# Minibinder mutations against a four helix bundle protein

The target is a four helix bundle protein from Bacteroidota.

Target sequence: MNDFRFQQLKIWQESVEIMKPLYEFAERVSLQKYYKFAEQLRSAGLSISNNIAEGSGSASDKDFANFLNISRRSVFECANMMFIFEKFGFISSSEMEETNTKLLKLSAQISSFRRTLK

Starting binder sequence: MTKRQYAKHSVDEAHAAYAELLAEMLEVDDEDDARIAKLESSLTYVLALIRYRRLNGGEGGPDADND

The predicted pose of the binder on its target:
Amino acid sequence: MNDFRFQQLKIWQESVEIMKPLYEFAERVSLQKYYKFAEQLRSAGLSISNNIAEGSGSASDKDFANFLNISRRSVFECANMMFIFEKFGFISSSEMEETNTKLLKLSAQISSFRRTLK
Amino acid sequence: MTKRQYAKHSVDEAHAAYAELLAEMLEVDDEDDARIAKLESSLTYVLALIRYRRLNGGEGGPDADND
């Protein structure tokens, strides 16, 4: 059985792993009726992996790099929301720090991979 | 701002610095690789400082231990 090309990319694998804590936090705020925050976090989190996957099917490295730019910006959208969630008390300081550490690492990995594309 | 300048921040000042760096990252030119790398490094350091200070009574930093 052949896997899709993007499933072999470390950046895609890491983007899928980070969605678990992001979706748990979104559920937490959704239960408190903060539906807009929950929806924005789910959307930003899913956008990371979707843009990596879509970009990997691109006809050119330039197009792939553009999708990776979108993915990287979605990483920082999530990081901003983690900071906001901690400030509002929706998540703990430990949860924000751990998740943002993973998000920053993923951003650096995406940036490094993008630089290999012409 | 340098790591040494950040290291002088209280926990509250470090949180404010982190928020400002996030805002800069959201505005950076996608093609400015050098600026992106610098922001990534600064964000990584300030986040580690925040965590270290929270765990160590508001004093010290990641660079102060175990060289």

Every structure here is a prediction, and every binding outcome is inferred from those structures rather than measured.

## Round 1: V28L

Binder loop residue V28 hydrogen bonds through the backbone to target R73. With leucine there, the modelled interaction gets far weaker, and no reliable pose emerges. A backbone bond does not explain such sensitivity to the side chain, though the loop's shape may depend on the branched valine.

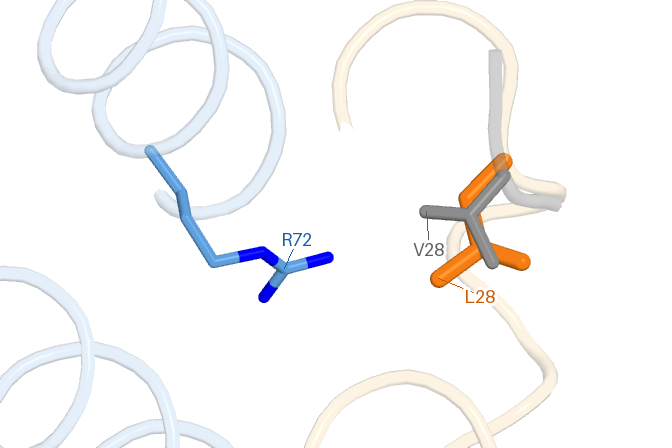
V28L near target R72, with the old side chain in gray, the new one in orange and target residues in blue. In every panel, a dashed line is a polar contact in that particular model; the text follows the consensus of the predictions, so the two can differ.

## Round 2: A19L+D30E+E40Y+L43I

In the starting binder, A19 rests on target F83, D30 forms salt bridges with R72 and R73, E40 hydrogen bonds to S107 and S111, and L43 lies against F76 and L104. This combination is predicted to destabilize the complex severely. Its placement is uncertain. Larger side chains at 19 and 40 might crowd the interface, but no single mutation can be blamed.

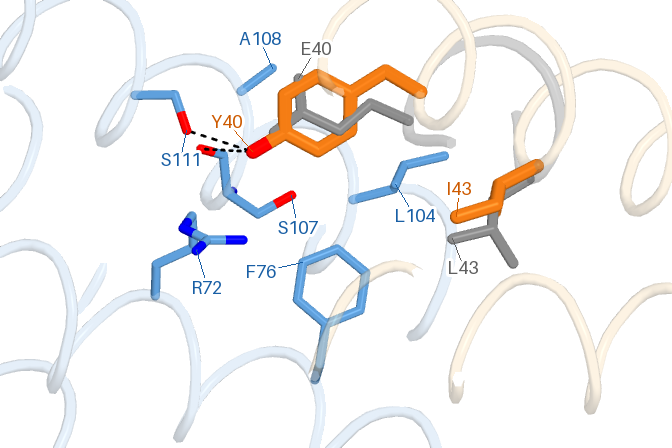
E40Y and L43I with target R72, F76, L104, S107, A108 and S111.

## Round 3: L26Q+L43M+R51Q

Binder L26 and L43 both contact target F76, while R51 leans on E97. The variant is expected to be a much weaker binder. M43 and Q51 keep their partners, but Q26 leaves F76, retaining only the backbone bond to R73. Binder H15 and Y18 also lose target F83, and L47 loses L104, suggesting looser hydrophobic packing overall.

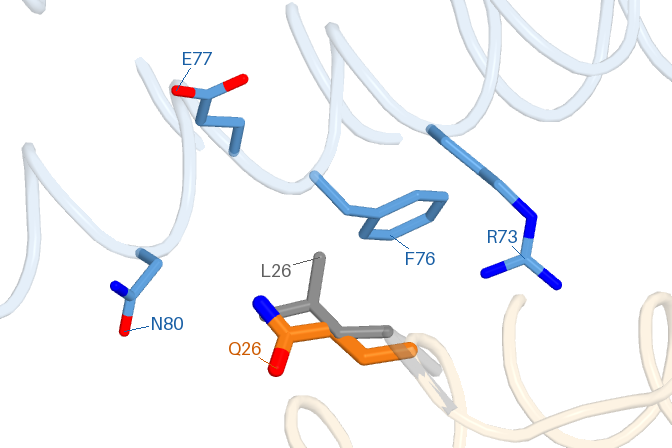
L26Q with target R73, F76, E77 and N80.

## Round 4: Y18F+E31L+R51F+R54L

Binder Y18 touches target F83 and hydrogen bonds to N100. E31 pairs with target R114, and R51 and R54 meet E97, the latter through a salt bridge. Replacing them is predicted to be very harmful, leaving no convincing docked arrangement. The new side chains lack the hydroxyl and charges that probably suit these polar partners.

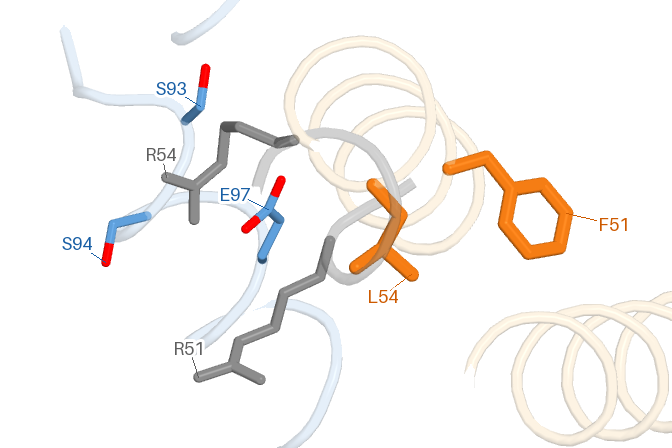
R54L and R51F, overlaid on the earlier design's pose, with target S93, S94 and E97.

## Round 5: D30Y+E31R+R51E

Binder D30 and E31 form salt bridges with target arginines 72, 73 and 114, and R51 sits against E97. The variant underperforms badly in silico and finds no dependable pose. Charge mismatch is plausible: in the original arrangement, R31 would face an arginine and E51 a glutamate, while Y30 cannot form salt bridges.

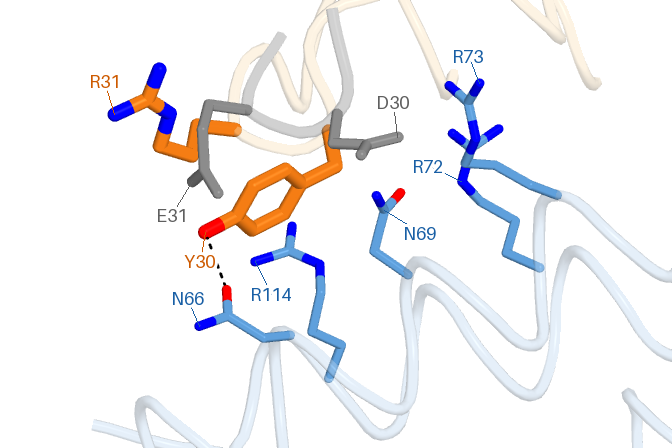
D30Y and E31R with target N66, N69, R72, R73 and R114.

## Round 6: L26Y+D33K+E40V

Binder L26 contacts target F76, D33 pairs with R114 beside R115, and E40 bonds to S107 and S111. The modelled interaction weakens sharply, with no trustworthy pose to inspect. Lysine would bring positive charge to an already basic patch, and valine has no polar group for the serines, so either could contribute, as could the bulkier Y26.

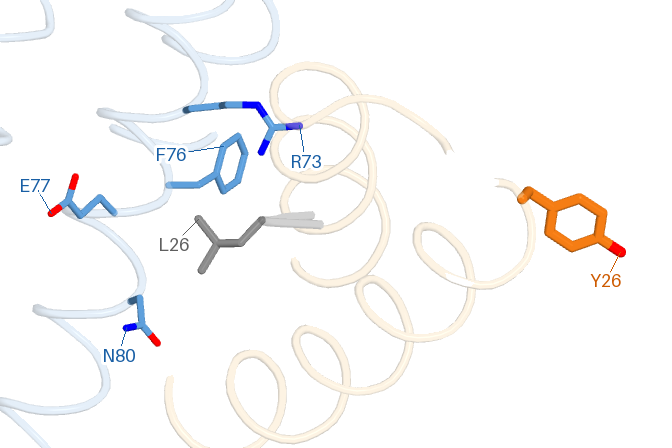
L26Y, overlaid on the earlier design's pose, with target R73, F76, E77 and N80.

## Round 7: H15R

H15, on the binder's second helix, lies against target F83. Arginine here is predicted to stabilize the complex, and this variant becomes the best design so far. R15 keeps the F83 contact and adds a salt bridge to target E86. Its long chain likely lets it lie along the ring while delivering a positive charge to the acid.

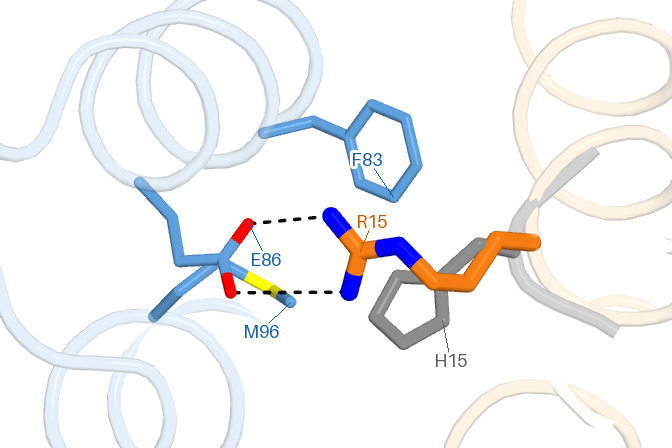
H15R with target F83, E86 and M96.

## Round 8: R51N

Binder R51, on the third helix, touches target E97. Asparagine is predicted to be strongly harmful, so arginine stays. N51 still reaches E97, and binder D30 even gains a backbone bond to target R114, so the contacts don't explain the drop. Positive charge near E97 may matter even without a salt bridge, which would fit the earlier variants containing Q51, F51 or E51.

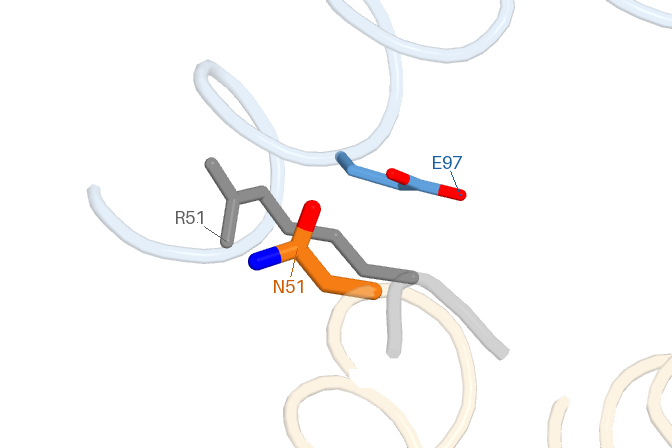
R51N with target E97.

## Round 9: V28M+E31K+R54M

Binder V28 makes the backbone bond to target R73, while E31 and R54 pair with R114 and E97. The result is expected to bind far more weakly than the best design so far, and its position on the target is unresolved. Reversing one charge and removing another probably costs salt bridges, although changing V28 may be enough, given round 1.

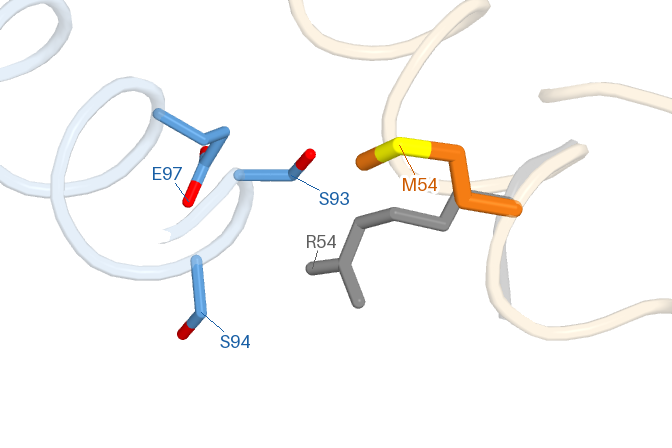
R54M with target S93, S94 and E97.

## Round 10: A7R+V11Y+A23R

Binder A7, V11 and A23 make no consistent contact with the target. The variant outperforms the best design so far in silico, and all three mutations carry forward. Y11 just grazes target S93, and neither arginine finds a steady partner. Elsewhere, binder E31 gains a salt bridge to target K118 and L47 loses M96. Direct contacts hardly explain the gain, which may reflect a subtle shift in the binder's fold or seating.

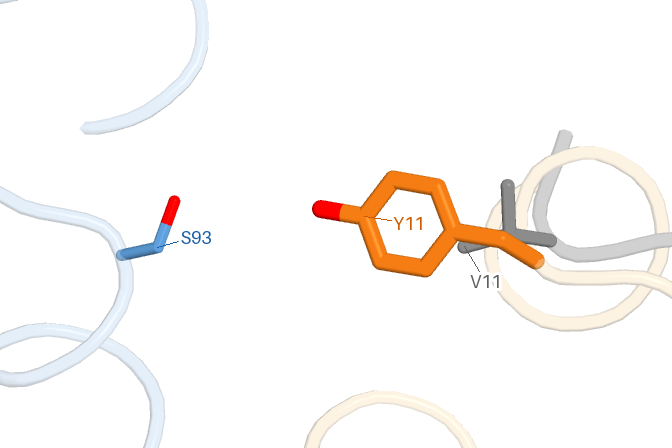
V11Y with target S93.

## Round 11: M25Y+L26N+E40L

Binder M25 and L26 rest on target F76, and E40 bonds to S107 and S111. Together, these mutations are predicted to destabilize the complex greatly. Y25 adds contacts with target R72 and S107, and N26 still touches F76, but L40 merely sits against S107 and A108. Binder L43 also loses F76, and E31 loses K118. The new contacts apparently cannot offset the lost packing and polar bonds.

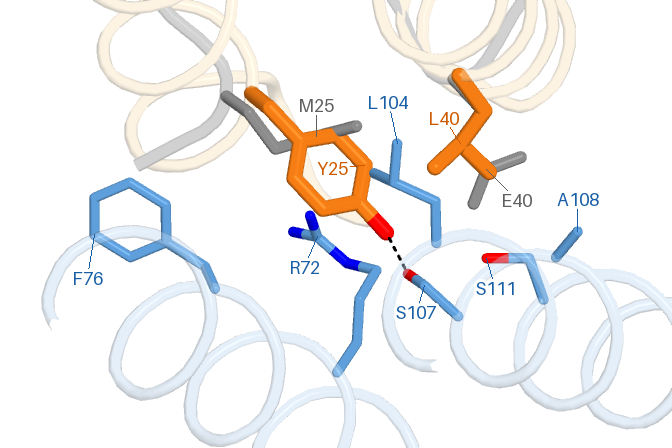
E40L and M25Y with target R72, F76, L104, S107, A108 and S111.

## Round 12: H9F+A37D+E40R+N66D

Of these binder residues, only E40 steadily engages the target, at S107, A108 and S111. The modelled interaction gets stronger, and this set joins the best design so far.

D37 forms a salt bridge with target R115. R40 keeps the serine hydrogen bonds and adds one to the S107 backbone, despite lying near the like charge of R115. Binder F9 and D66 have no regular partners. Binder L26 gains target N80 and L47 regains M96, while E31 loses K118. D37 may ease the repulsion between the arginines, but the credit belongs to the whole set.

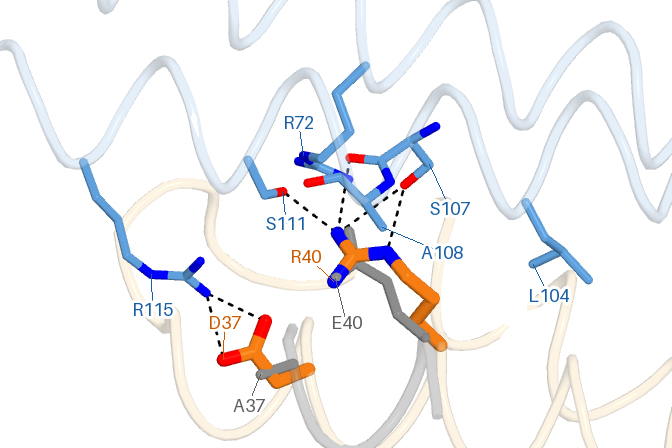
E40R and A37D with target R72, L104, S107, A108, S111 and R115.

## Round 13: M25F

Binder M25 lies on target F76. With phenylalanine, the design is expected to be a weaker binder, so methionine remains. F25 still touches F76, but binder D30 trades its salt bridge with target R72 for a backbone bond, and binder R40 now sits near R72's positive charge. The rigid ring may disturb R72 where flexible methionine accommodates it.

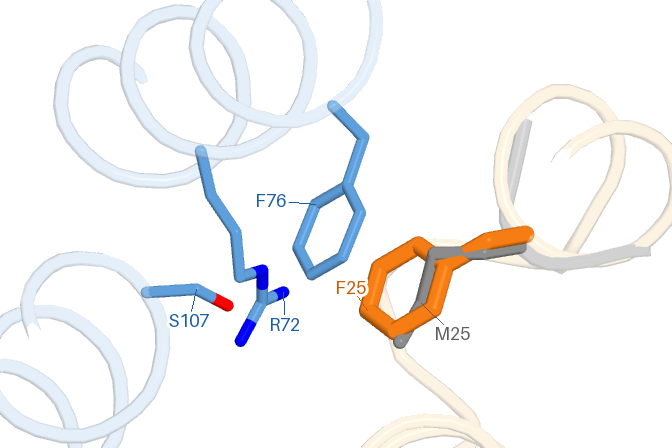
M25F with target R72, F76 and S107.

## Round 14: M25E+E31W+L47T

Binder M25 contacts target F76, E31 pairs with R114, and L47 spans M96, E97 and N100. The variant underperforms by a wide margin in silico, without a credible pose. Likely costs include putting a charge against F76, removing the acid facing R114 and shortening the side chain that covers M96.

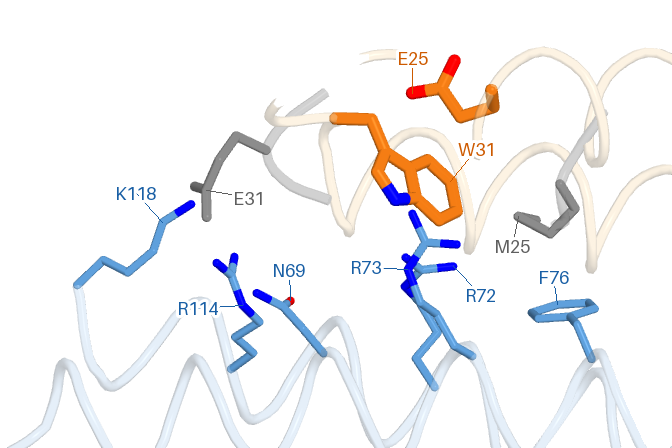
M25E and E31W, overlaid on the earlier design's pose, with target N69, R72, R73, F76, R114 and K118.

## Round 15: I50V

Binder I50 only brushes target E97. Valine is predicted to be harmless but brings no clear gain, so isoleucine is kept. V50 makes the same glancing contact, suggesting that the extra carbon does little at the interface.

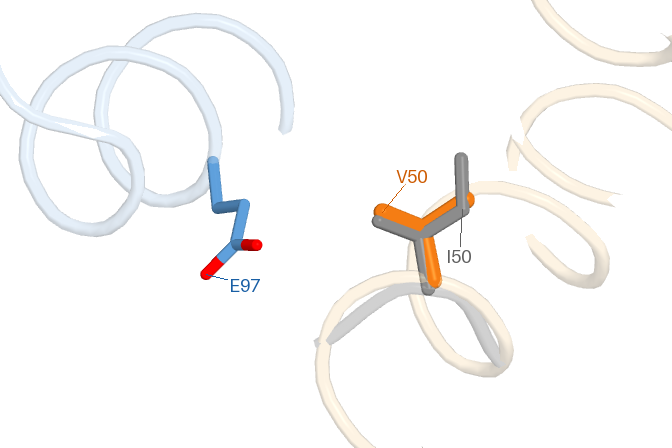
I50V with target E97.

## Round 16: R15I+A19G+L26Y

Binder R15 and A19 contact target F83, with R15 also pairing with E86, while L26 touches F76, E77 and N80. The modelled interaction becomes much weaker. I15 keeps F83 but loses the salt bridge, G19 scarcely reaches the ring, and Y26 retains only the backbone bond to R73. Binder D33 also loses its salt bridge to target R114. These losses probably add up, and glycine may loosen the helix too.

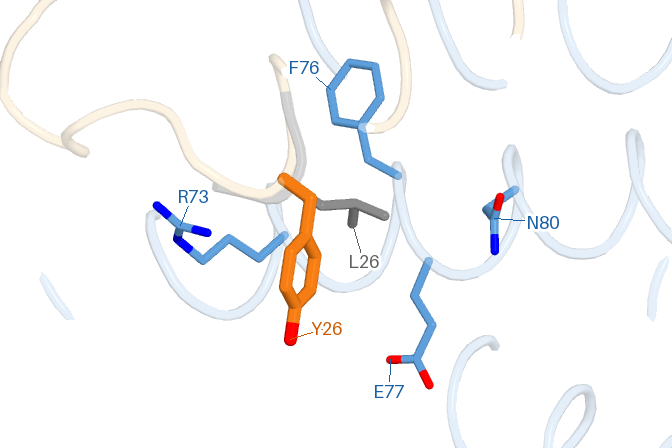
L26Y with target R73, F76, E77 and N80.

## Round 17: M25F+L26K+R54H

Binder M25 and L26 sit against target F76, and R54 touches S93 and pairs with E97. This set is predicted to be highly harmful and is not kept. F25 holds F76 and adds a backbone bond to R73, but K26 only skims R73, and H54 keeps S93 without the salt bridge. Binder L47 loses target M96, and the changes around R72 from round 13 recur. Lost packing and charge pairing probably compound the cost of M25F.

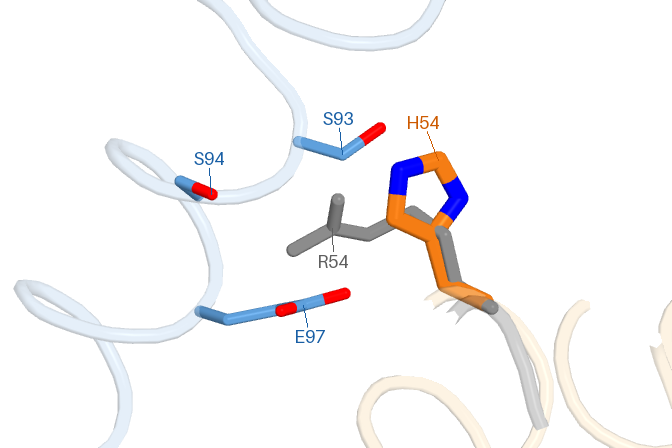
R54H with target S93, S94 and E97.

## What the target wants from a binder

The best design overall comes from round 12 and carries A7R+H9F+V11Y+H15R+A23R+A37D+E40R+N66D. It is expected to be a far stronger binder than the start, and its interface is predicted with confidence.

Final binder sequence: MTKRQYRKFSYDEARAAYAELLREMLEVDDEDDARIDKLRSSLTYVLALIRYRRLNGGEGGPDADDD

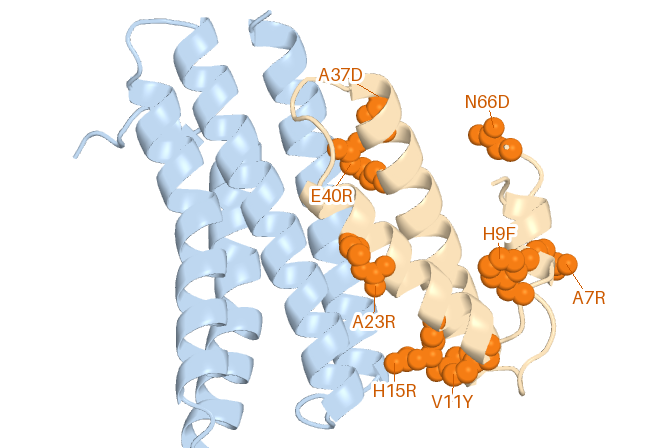
The final complex, with the target in pale blue, the binder in pale orange and side chains that differ from the start as orange spheres.

In the middle of the interface, the predictions favor nonpolar side chains of moderate size. Binder M25, L26 and L43 surround target F76, L22 meets A79, and L47 covers M96. Small A19 sits on target F83 alongside Y18, whose hydroxyl can bond to N100.

Around that core, they favor complementary charges. Binder acids at 30, 31, 33 and 37 face the target's basic patch of R72, R73, R114, R115 and K118. Binder arginines at 15, 51 and 54 face target E86 and E97. Position 40 appears to need a long polar side chain, glutamate or arginine, that can bond to target S107 and S111.

The predictions argue most directly against V28L, R51N and M25F, each unfavorable on its own. They also discourage replacing L26, putting hydrophobic residues at 40, and removing or reversing the paired charges, though that evidence comes from combined mutations.